# Shaping a nanobody against a phosphotransferase IIA protein

The target was the mannitol/fructose-specific IIA component (Ntr-type) of a *Sphaerochaeta* phosphotransferase system, or possibly one domain of it.

Target sequence: MAGICDLLDKQCILLDMDCQDLQQILKSLLTTISEAHPQQAPAPMMEKVLTNPGFSTVCMGFGCAISHARCTEMKKTFIAVARLSPPLDLGADDKLPVALFFLLVGPQSSPLFHIKILSRIARLLHASEFRKGLLQAKTSEDFHQLICNKEQ

Starting nanobody: QVQLQESGGGTVQPGGSLKLSCSAAPETADSIDYMGWFRQAPGQEREFVAGIRLIFGTTYYADSVKGRFTISRDNAMNAVYLQMNSVKAEDTAVYYCAAKTWFGGSRLTARNAYWGQGTQVTVSS

In silico complex, binder last:
């Protein structure tokens, strides 16, 4: 069963990003998915994600947010993540600025899997020590390994 | 679609306690990002009381209930509870359970919420 560890390429982990708004975050994450997976997620396909009617952004709290969409043309699910420095005020209900921003994109045909991955991301990020570890990771490799170890 | 089942309303004396419960069907619980309570007194608009990101666990409270009310969830993460302590006359209202799916945007609103039927809480001597 594929999980976050398998769906998140190390190339799609962007550390210490200085972004001015949500659109800069999303453009960077979509670009890195298309660069890491040019055959399965080509740039023209990724550019259409933001206009998808199912596109949604959720600020979960404690500096964590996720944007997600299901797209008709996609055949596989991809995750990307940005660690923001400085954290960005995205209007979260707890008023904390967002430091960890996840993007989940996948096939329109896999709604149950899409929901399962969303729930799994939320479960991992619930633990405060895990969030602290992600914020302190020195490299994308270390960041990725923390996720893979926690998902075990 | 998300369907919510509420229970626990009733009459309580000022200073007393009451616990409300709300559950979602297990087959739809993973789709729920956020659950919580709103309340509506006669002639007033519905107002937010408390909420929780069902899976993530972050909690939120209206200023009027902080320190008195506690929202929690069950271990299976398909139900939430509102523990109402030190209740006041102004807490009298119909309490509505509300839920938002991952597809309903960032915030729970009247337009994107699935609603329970409501349960009456009456604080009276």
């Amino acid at each position: 069963m594929a999980g976050i560890c398998d769906l998140l390429d190390k190339q799609c982990i962007l550390l210490d990003m200085d972004c001015q708004d949500l659109q800069q975050i999303l453009k960077s994450l979509l670009t890195t998915i298309s660069e890491a997976h040019p055959q399965q997620a080509p740039a023209p396909m990724m550019e259409k994600v933001l206009t998808n009617p199912g596109f949604s952004t959720v600020c979960m709290g404690f500096g964590c947010a996720i944007s997600h969409a299901r797209c008709t043309e996609m055949k596989k699910t991809f995750i990307a993540v940005a660690r923001l420095s400085p954290p960005l005020d995205l209007g979260a209900d707890d008023k904390l600025p967002v430091a960890l921003f996840f993007l989940l994109v996948g096939p329109q045909s896999s709604p149950l899997f899409h929901i399962k991955i969303l729930s799994r991301i939320a479960r991992l990020l619930h633990a405060s020590e895990f969030r602290k570890g992600l914020l302190q990771a020195k490299t994308s490799e270390d960041f990725h390994q923390l996720i893979c170890n926690k998902e075990q | 679609q998300v369907q919510l089942q509420e229970s626990g309303g009733g009459t309580v004396q000022p200073g007393g306690s009451l616990k409300l419960s709300c559950s979602a069907a297990p087959e739809t619980a993973d789709s729920i990002d956020y659950m919580g309570w709103f309340r509506q007194a006669p002639g007033q608009e519905r107002e937010f009381v408390a909420g929780i990101r069902l899976i993530f666990g972050t909690t939120y409270y209206a200023d009027s209930v902080k320190g008195r009310f506690t929202i929690s969830r069950d271990n299976a993460m398909n139900a939430v509870y509102l523990q109402m302590n030190s209740v006041k006359a102004e807490d009298t209202a119909v309490y509505y359970c509300a839920a938002k799916t991952w597809f309903g945007g960032s915030r729970l609103t009247a337009r994107n919420a699935y609603w329970g039927q409501g349960t009456q809480v009456t604080v009276s001597s």

The site combined helical residues between Pro111 and His126, strand residues between Ser56 and Arg70, and the loop residues Phe62, Asp93 and Asp94. Numbering runs sequentially along each chain rather than by an antibody scheme. All structures were computed models, and all outcomes were predictions drawn from them, not measurements.

## 1. Aspartate 30 to lysine

Binder Asp30, in CDR1, lightly brushed target Ile115, Ser119 and Arg123. Its mutation to lysine sharply decreased predicted affinity, and the starting design remained the incumbent. The variant could not be placed reliably on the target. A positive charge near Arg123 may have been repelled.

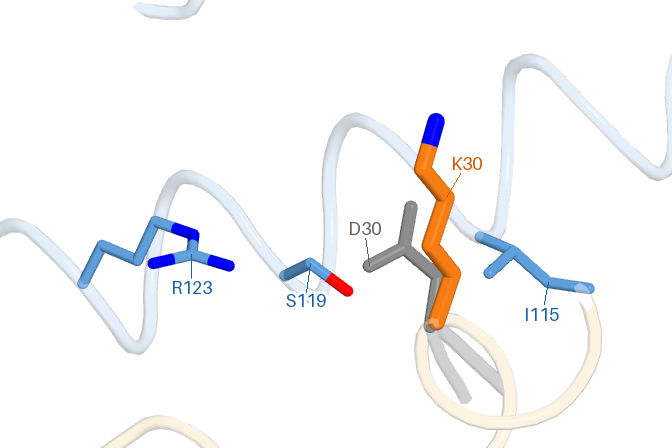
Aspartate 30 (gray) to lysine (orange), overlaid on the earlier pose, with target Ile115, Ser119 and Arg123 in blue. In every panel, a dashed line is a polar contact in that particular model; the text goes by what most predictions agree on, which may be fewer bonds.

## 2. Phenylalanine 56 to tyrosine

In CDR2, binder Phe56 lay among target Met60, Gly61, Phe62, Cys64, Ala122, Leu125 and His126, its backbone hydrogen bonded to His126. With tyrosine there, the design ranked far lower and had no dependable pose. This largely nonpolar pocket probably accommodated the added hydroxyl poorly.

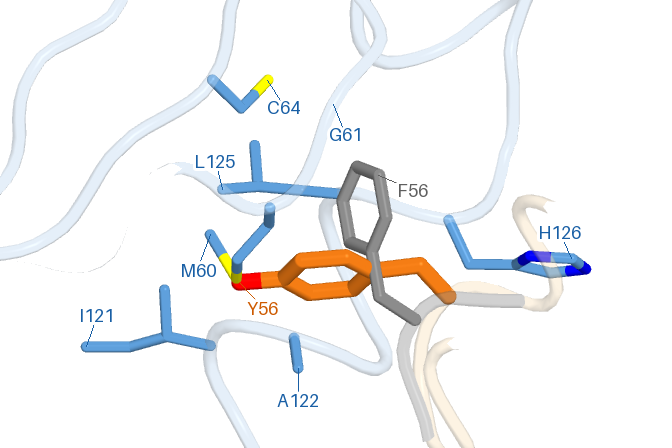
Phenylalanine 56 to tyrosine, overlaid on the earlier pose, near target Met60, Cys64 and Leu125.

## 3. Arginine 53 to tyrosine

Binder Arg53, in CDR2, rested on target Met60, hydrogen bonded to the Cys59 backbone and formed a salt bridge with Asp93. The tyrosine variant outperformed the starting design in silico and became the incumbent.

Tyr53 gave up the salt bridge, kept the other contacts and reached target Val58. In CDR3, binder Trp102 exchanged target Met60 for Ile66, and binder Phe103 gained target Pro111. Covering the nonpolar strand surface with a ring may have been worth more than the charge pair.

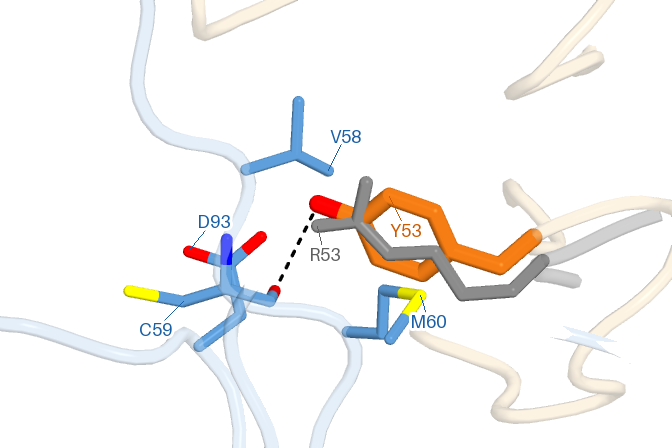
Arginine 53 to tyrosine, with target Val58, Cys59, Met60 and Asp93.

## 4. Phenylalanine 56 to leucine

Leucine replaced binder Phe56, which still occupied the pocket between target Met60 and Leu125. By the model, the variant was far less likely to bind, and no convincing complex emerged. Leucine is hydrophobic too, so the pocket seemed to need the size or flat shape of the ring as well.

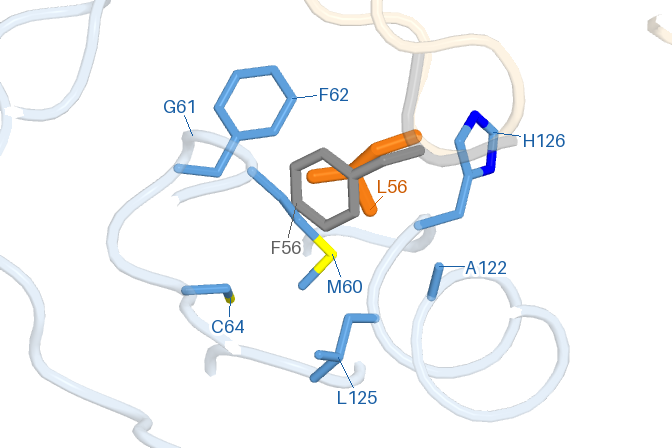
Phenylalanine 56 to leucine, among target Met60, Phe62, Leu125 and His126.

## 5. Tyrosine 60 to histidine

Binder Tyr60, in CDR2, leaned against target Asp93 and Asp94. Predicted affinity increased with histidine, which joined Tyr53 in a new incumbent.

His60 touched only Asp93. Elsewhere, binder Asp30 formed a salt bridge with target Arg123, while binder Ile55 settled against target His126 and took over the backbone hydrogen bond from Phe56. Binder Arg107 lost a hydrogen bond to the target Gly91 backbone. A smaller polar ring may have suited the acidic loop and let the nanobody reseat.

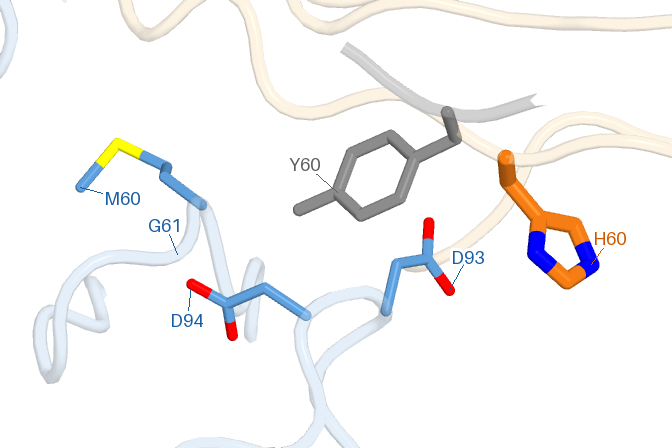
Tyrosine 60 to histidine, near target Met60, Asp93 and Asp94.

## 6. Threonine 58 to alanine

Binder Thr58, in CDR2, hydrogen bonded to the target Met60 backbone and touched Asp94. Mutation to alanine was expected to hurt binding greatly.

Ala58 met target Phe62 instead. Among other shifts, binder Arg73 gained a hydrogen bond to target His126, while binder Tyr53 and Ile55 lost packing against target Val58 and His126, respectively. The threonine hydroxyl had probably anchored CDR2 to the strand.

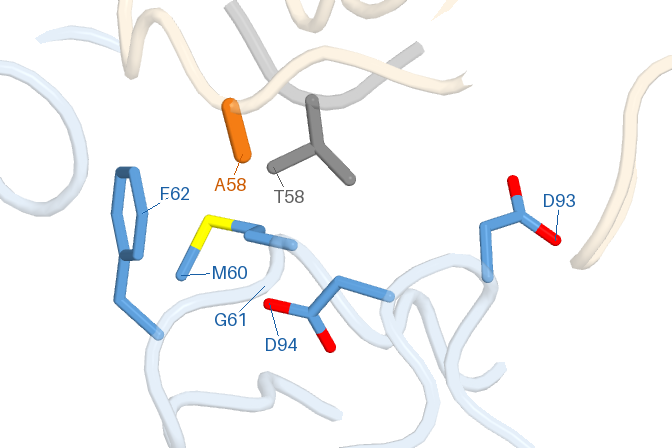
Threonine 58 to alanine, with target Met60, Phe62 and Asp94.

## 7. Isoleucine 55 to threonine

Binder Ile55 lay along target Ser119, Ala122, Arg123 and His126, with a backbone hydrogen bond to the last. The threonine variant badly underperformed the incumbent in silico, and its position was uncertain. A shorter, more polar side chain presumably covered this helical face less well.

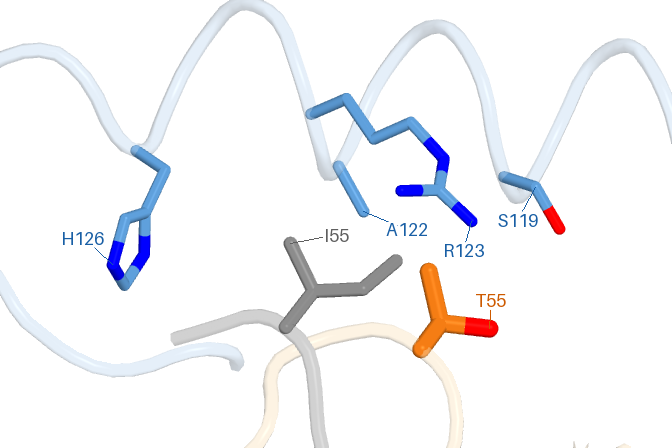
Isoleucine 55 to threonine, beside target Ser119, Ala122, Arg123 and His126.

## 8. Tyrosine 53 to phenylalanine

This mutation removed the hydroxyl from binder Tyr53, which contacted target Val58 and Met60 and hydrogen bonded to the Cys59 backbone. The design ranked far lower, without a trustworthy pose. A ring alone appeared insufficient, perhaps because it left the target backbone without a polar neighbor.

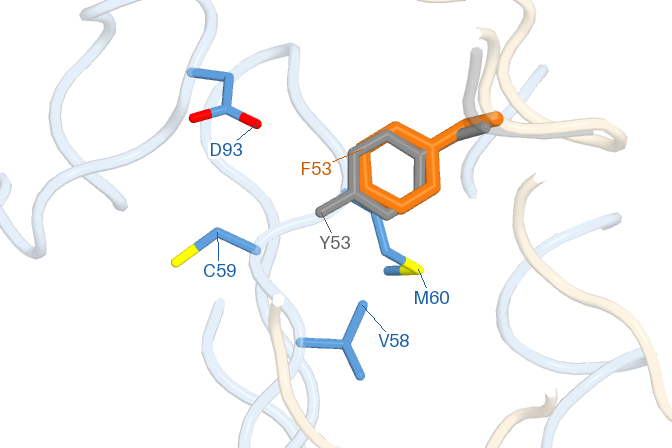
Tyrosine 53 to phenylalanine, near target Val58, Cys59 and Met60.

## 9. Tyrosine 53 to glutamine

Glutamine was next to replace binder Tyr53 against target Val58, Cys59 and Met60. Predicted affinity was essentially unchanged, and the incumbent kept tyrosine.

Gln53 retained only the Met60 contact, while binder Tyr34 gained a hydrogen bond to target Asp93. Neither the ring nor the Cys59 bond was therefore indispensable. Tyrosine and glutamine share an uncharged polar tip, which may be what this position favored, although the new bond could also have compensated.

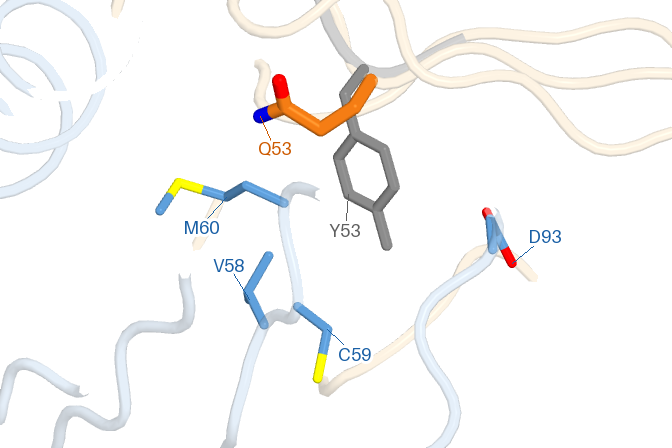
Tyrosine 53 to glutamine, with target Val58, Cys59, Met60 and Asp93.

## 10. Serine 31 to tryptophan

Binder Ser31, in CDR1, touched target Ile115. Tryptophan made the design less likely to bind, by the model.

Yet Trp31 spread over target Pro111, Leu112 and Ile115, binder Trp102 also reached Ile115, and binder Arg107 regained its bond to target Gly91. These added contacts did not explain the decline.

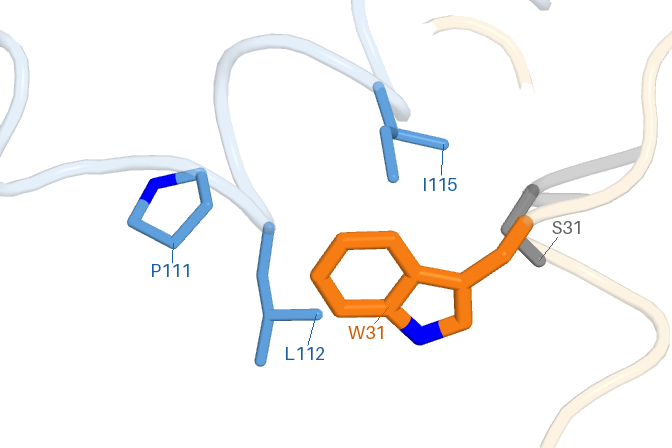
Serine 31 to tryptophan, beside target Pro111, Leu112 and Ile115.

## 11. Serine 31 to valine

Valine took the place of binder Ser31 against target Ile115. The variant ranked about level with the incumbent and was not adopted. Val31 kept that contact, and binder Asp30 gained packing and a hydrogen bond with target Ser119. A modest nonpolar group seemed tolerated but unrewarded.

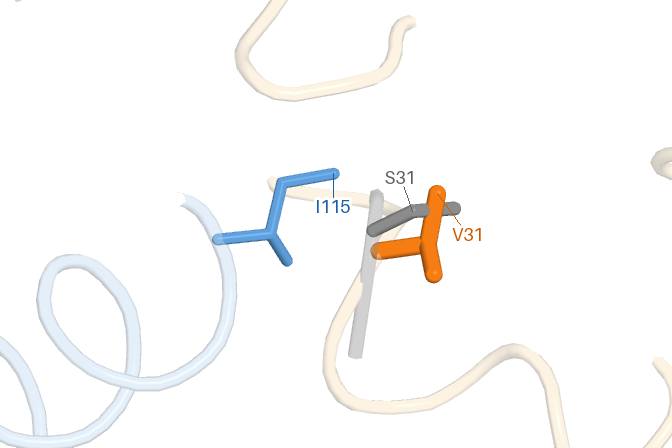
Serine 31 to valine, beside target Ile115.

## 12. Serine 31 to alanine

Alanine removed the hydroxyl of binder Ser31, the neighbor of target Ile115. Predicted affinity held roughly steady, and serine stayed. Ala31 still touched Ile115, while binder Asp30 came against target Ser119. The hydroxyl apparently contributed little.

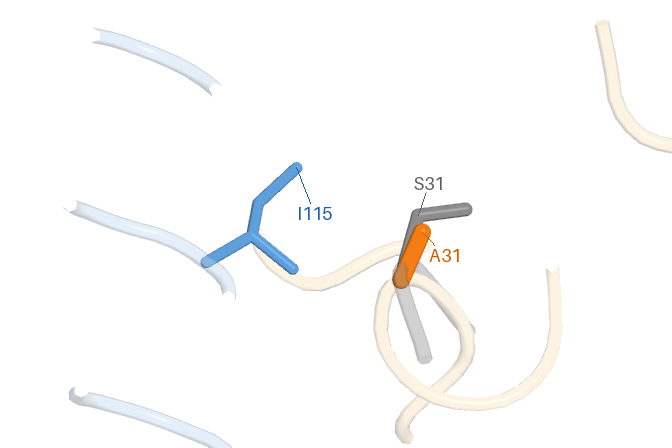
Serine 31 to alanine, beside target Ile115.

## 13. Aspartate 30 to isoleucine

In the incumbent, binder Asp30 formed a salt bridge with target Arg123. Isoleucine brought a large decrease in predicted affinity and left the complex poorly defined. Loss of the charge pair was the likely cause.

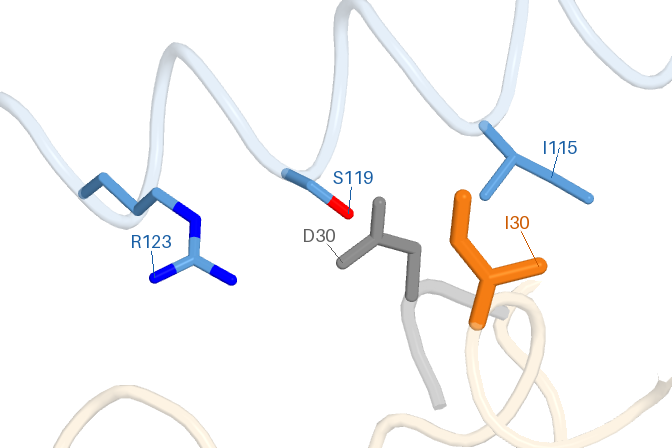
Aspartate 30 to isoleucine, near target Ile115, Ser119 and Arg123.

## 14. Glycine 105 to serine

Binder Gly105, in CDR3, only grazed target Ser56 and Val58. Serine was expected to hurt severely, and the model found no reliable arrangement. Such slight contacts offered little explanation, but the loop may have needed glycine's backbone freedom or lacked room for a side chain.

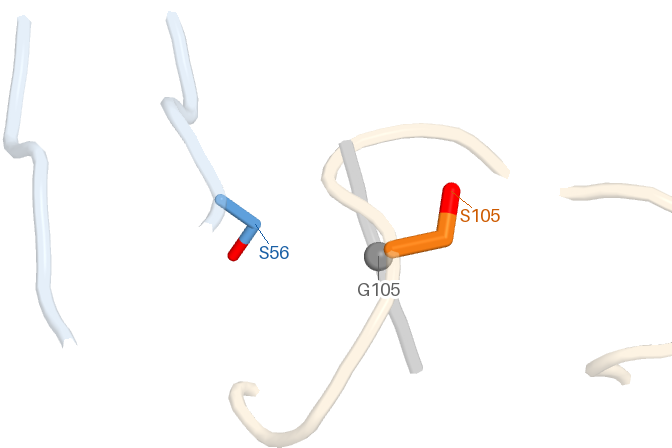
Glycine 105 to serine, overlaid on the earlier pose, with target Ser56.

## 15. Phenylalanine 56 to tyrosine

Tyrosine again replaced binder Phe56 in the pocket lined by target Met60, Cys64, Ala122 and Leu125, now with Tyr53 and His60 in the nanobody. It underperformed the incumbent by a wide margin in silico.

Tyr56 hydrogen bonded to the target Gly61 backbone and, through its own backbone, to His126, but no longer touched Cys64 or Ala122. Binder Ile55 lost its hold on His126, and binder Asp30 lost its salt bridge. Satisfying the hydroxyl may have displaced the ring and its neighbors.

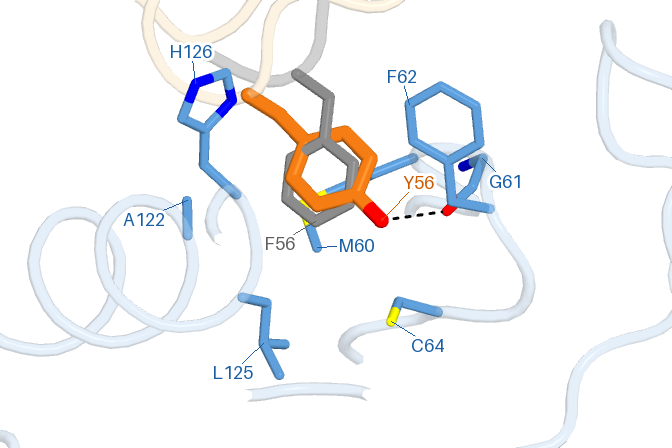
Phenylalanine 56 to tyrosine, among target Gly61, Cys64, Ala122 and His126.

## 16. Aspartate 30 to serine

Binder Asp30, paired with target Arg123, was changed to a small, neutral serine. The variant ranked far lower and could not be positioned with confidence. Taken with lysine and isoleucine, this suggested that the position needed negative charge rather than polarity alone.

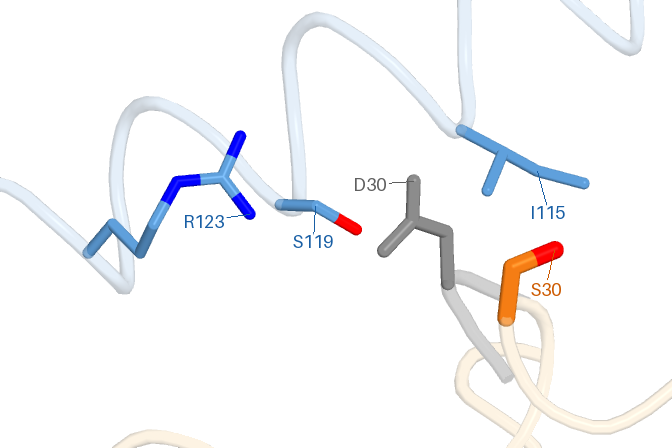
Aspartate 30 to serine, near target Ile115, Ser119 and Arg123.

## The resulting design

The best design carried two mutations, arginine 53 to tyrosine and tyrosine 60 to histidine. It ranked far higher than the start, with a confidently predicted interface.

Final sequence: QVQLQESGGGTVQPGGSLKLSCSAAPETADSIDYMGWFRQAPGQEREFVAGIYLIFGTTHYADSVKGRFTISRDNAMNAVYLQMNSVKAEDTAVYYCAAKTWFGGSRLTARNAYWGQGTQVTVSS

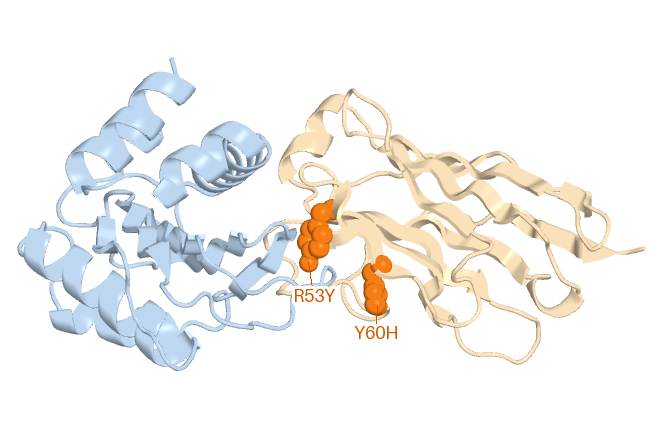
The final complex, with the target pale blue, the nanobody pale orange and its Tyr53 and His60 side chains as orange spheres.

The predictions favored a hydrophobic center, with binder Phe56 between the target's strands and helix and Ile55 along that helix. Binder Trp102 covered target Val58, Ile66, Leu118 and Ala122, and binder Phe103 met target Arg70, Pro111, His114 and Ile115, though neither was varied.

Around this center, the favored binder had aspartate at 30 facing target Arg123, threonine at 58 bonded to the target Met60 backbone, a neutral, polar-tipped side chain at 53, and histidine at 60 beside target Asp93. Position 31 accepted several small residues. The predictions argued against tryptophan at 31, removing the charge at 30, stripping the polar group from 53 or 58, giving Gly105 a side chain, and even seemingly mild substitutions at 55 and 56.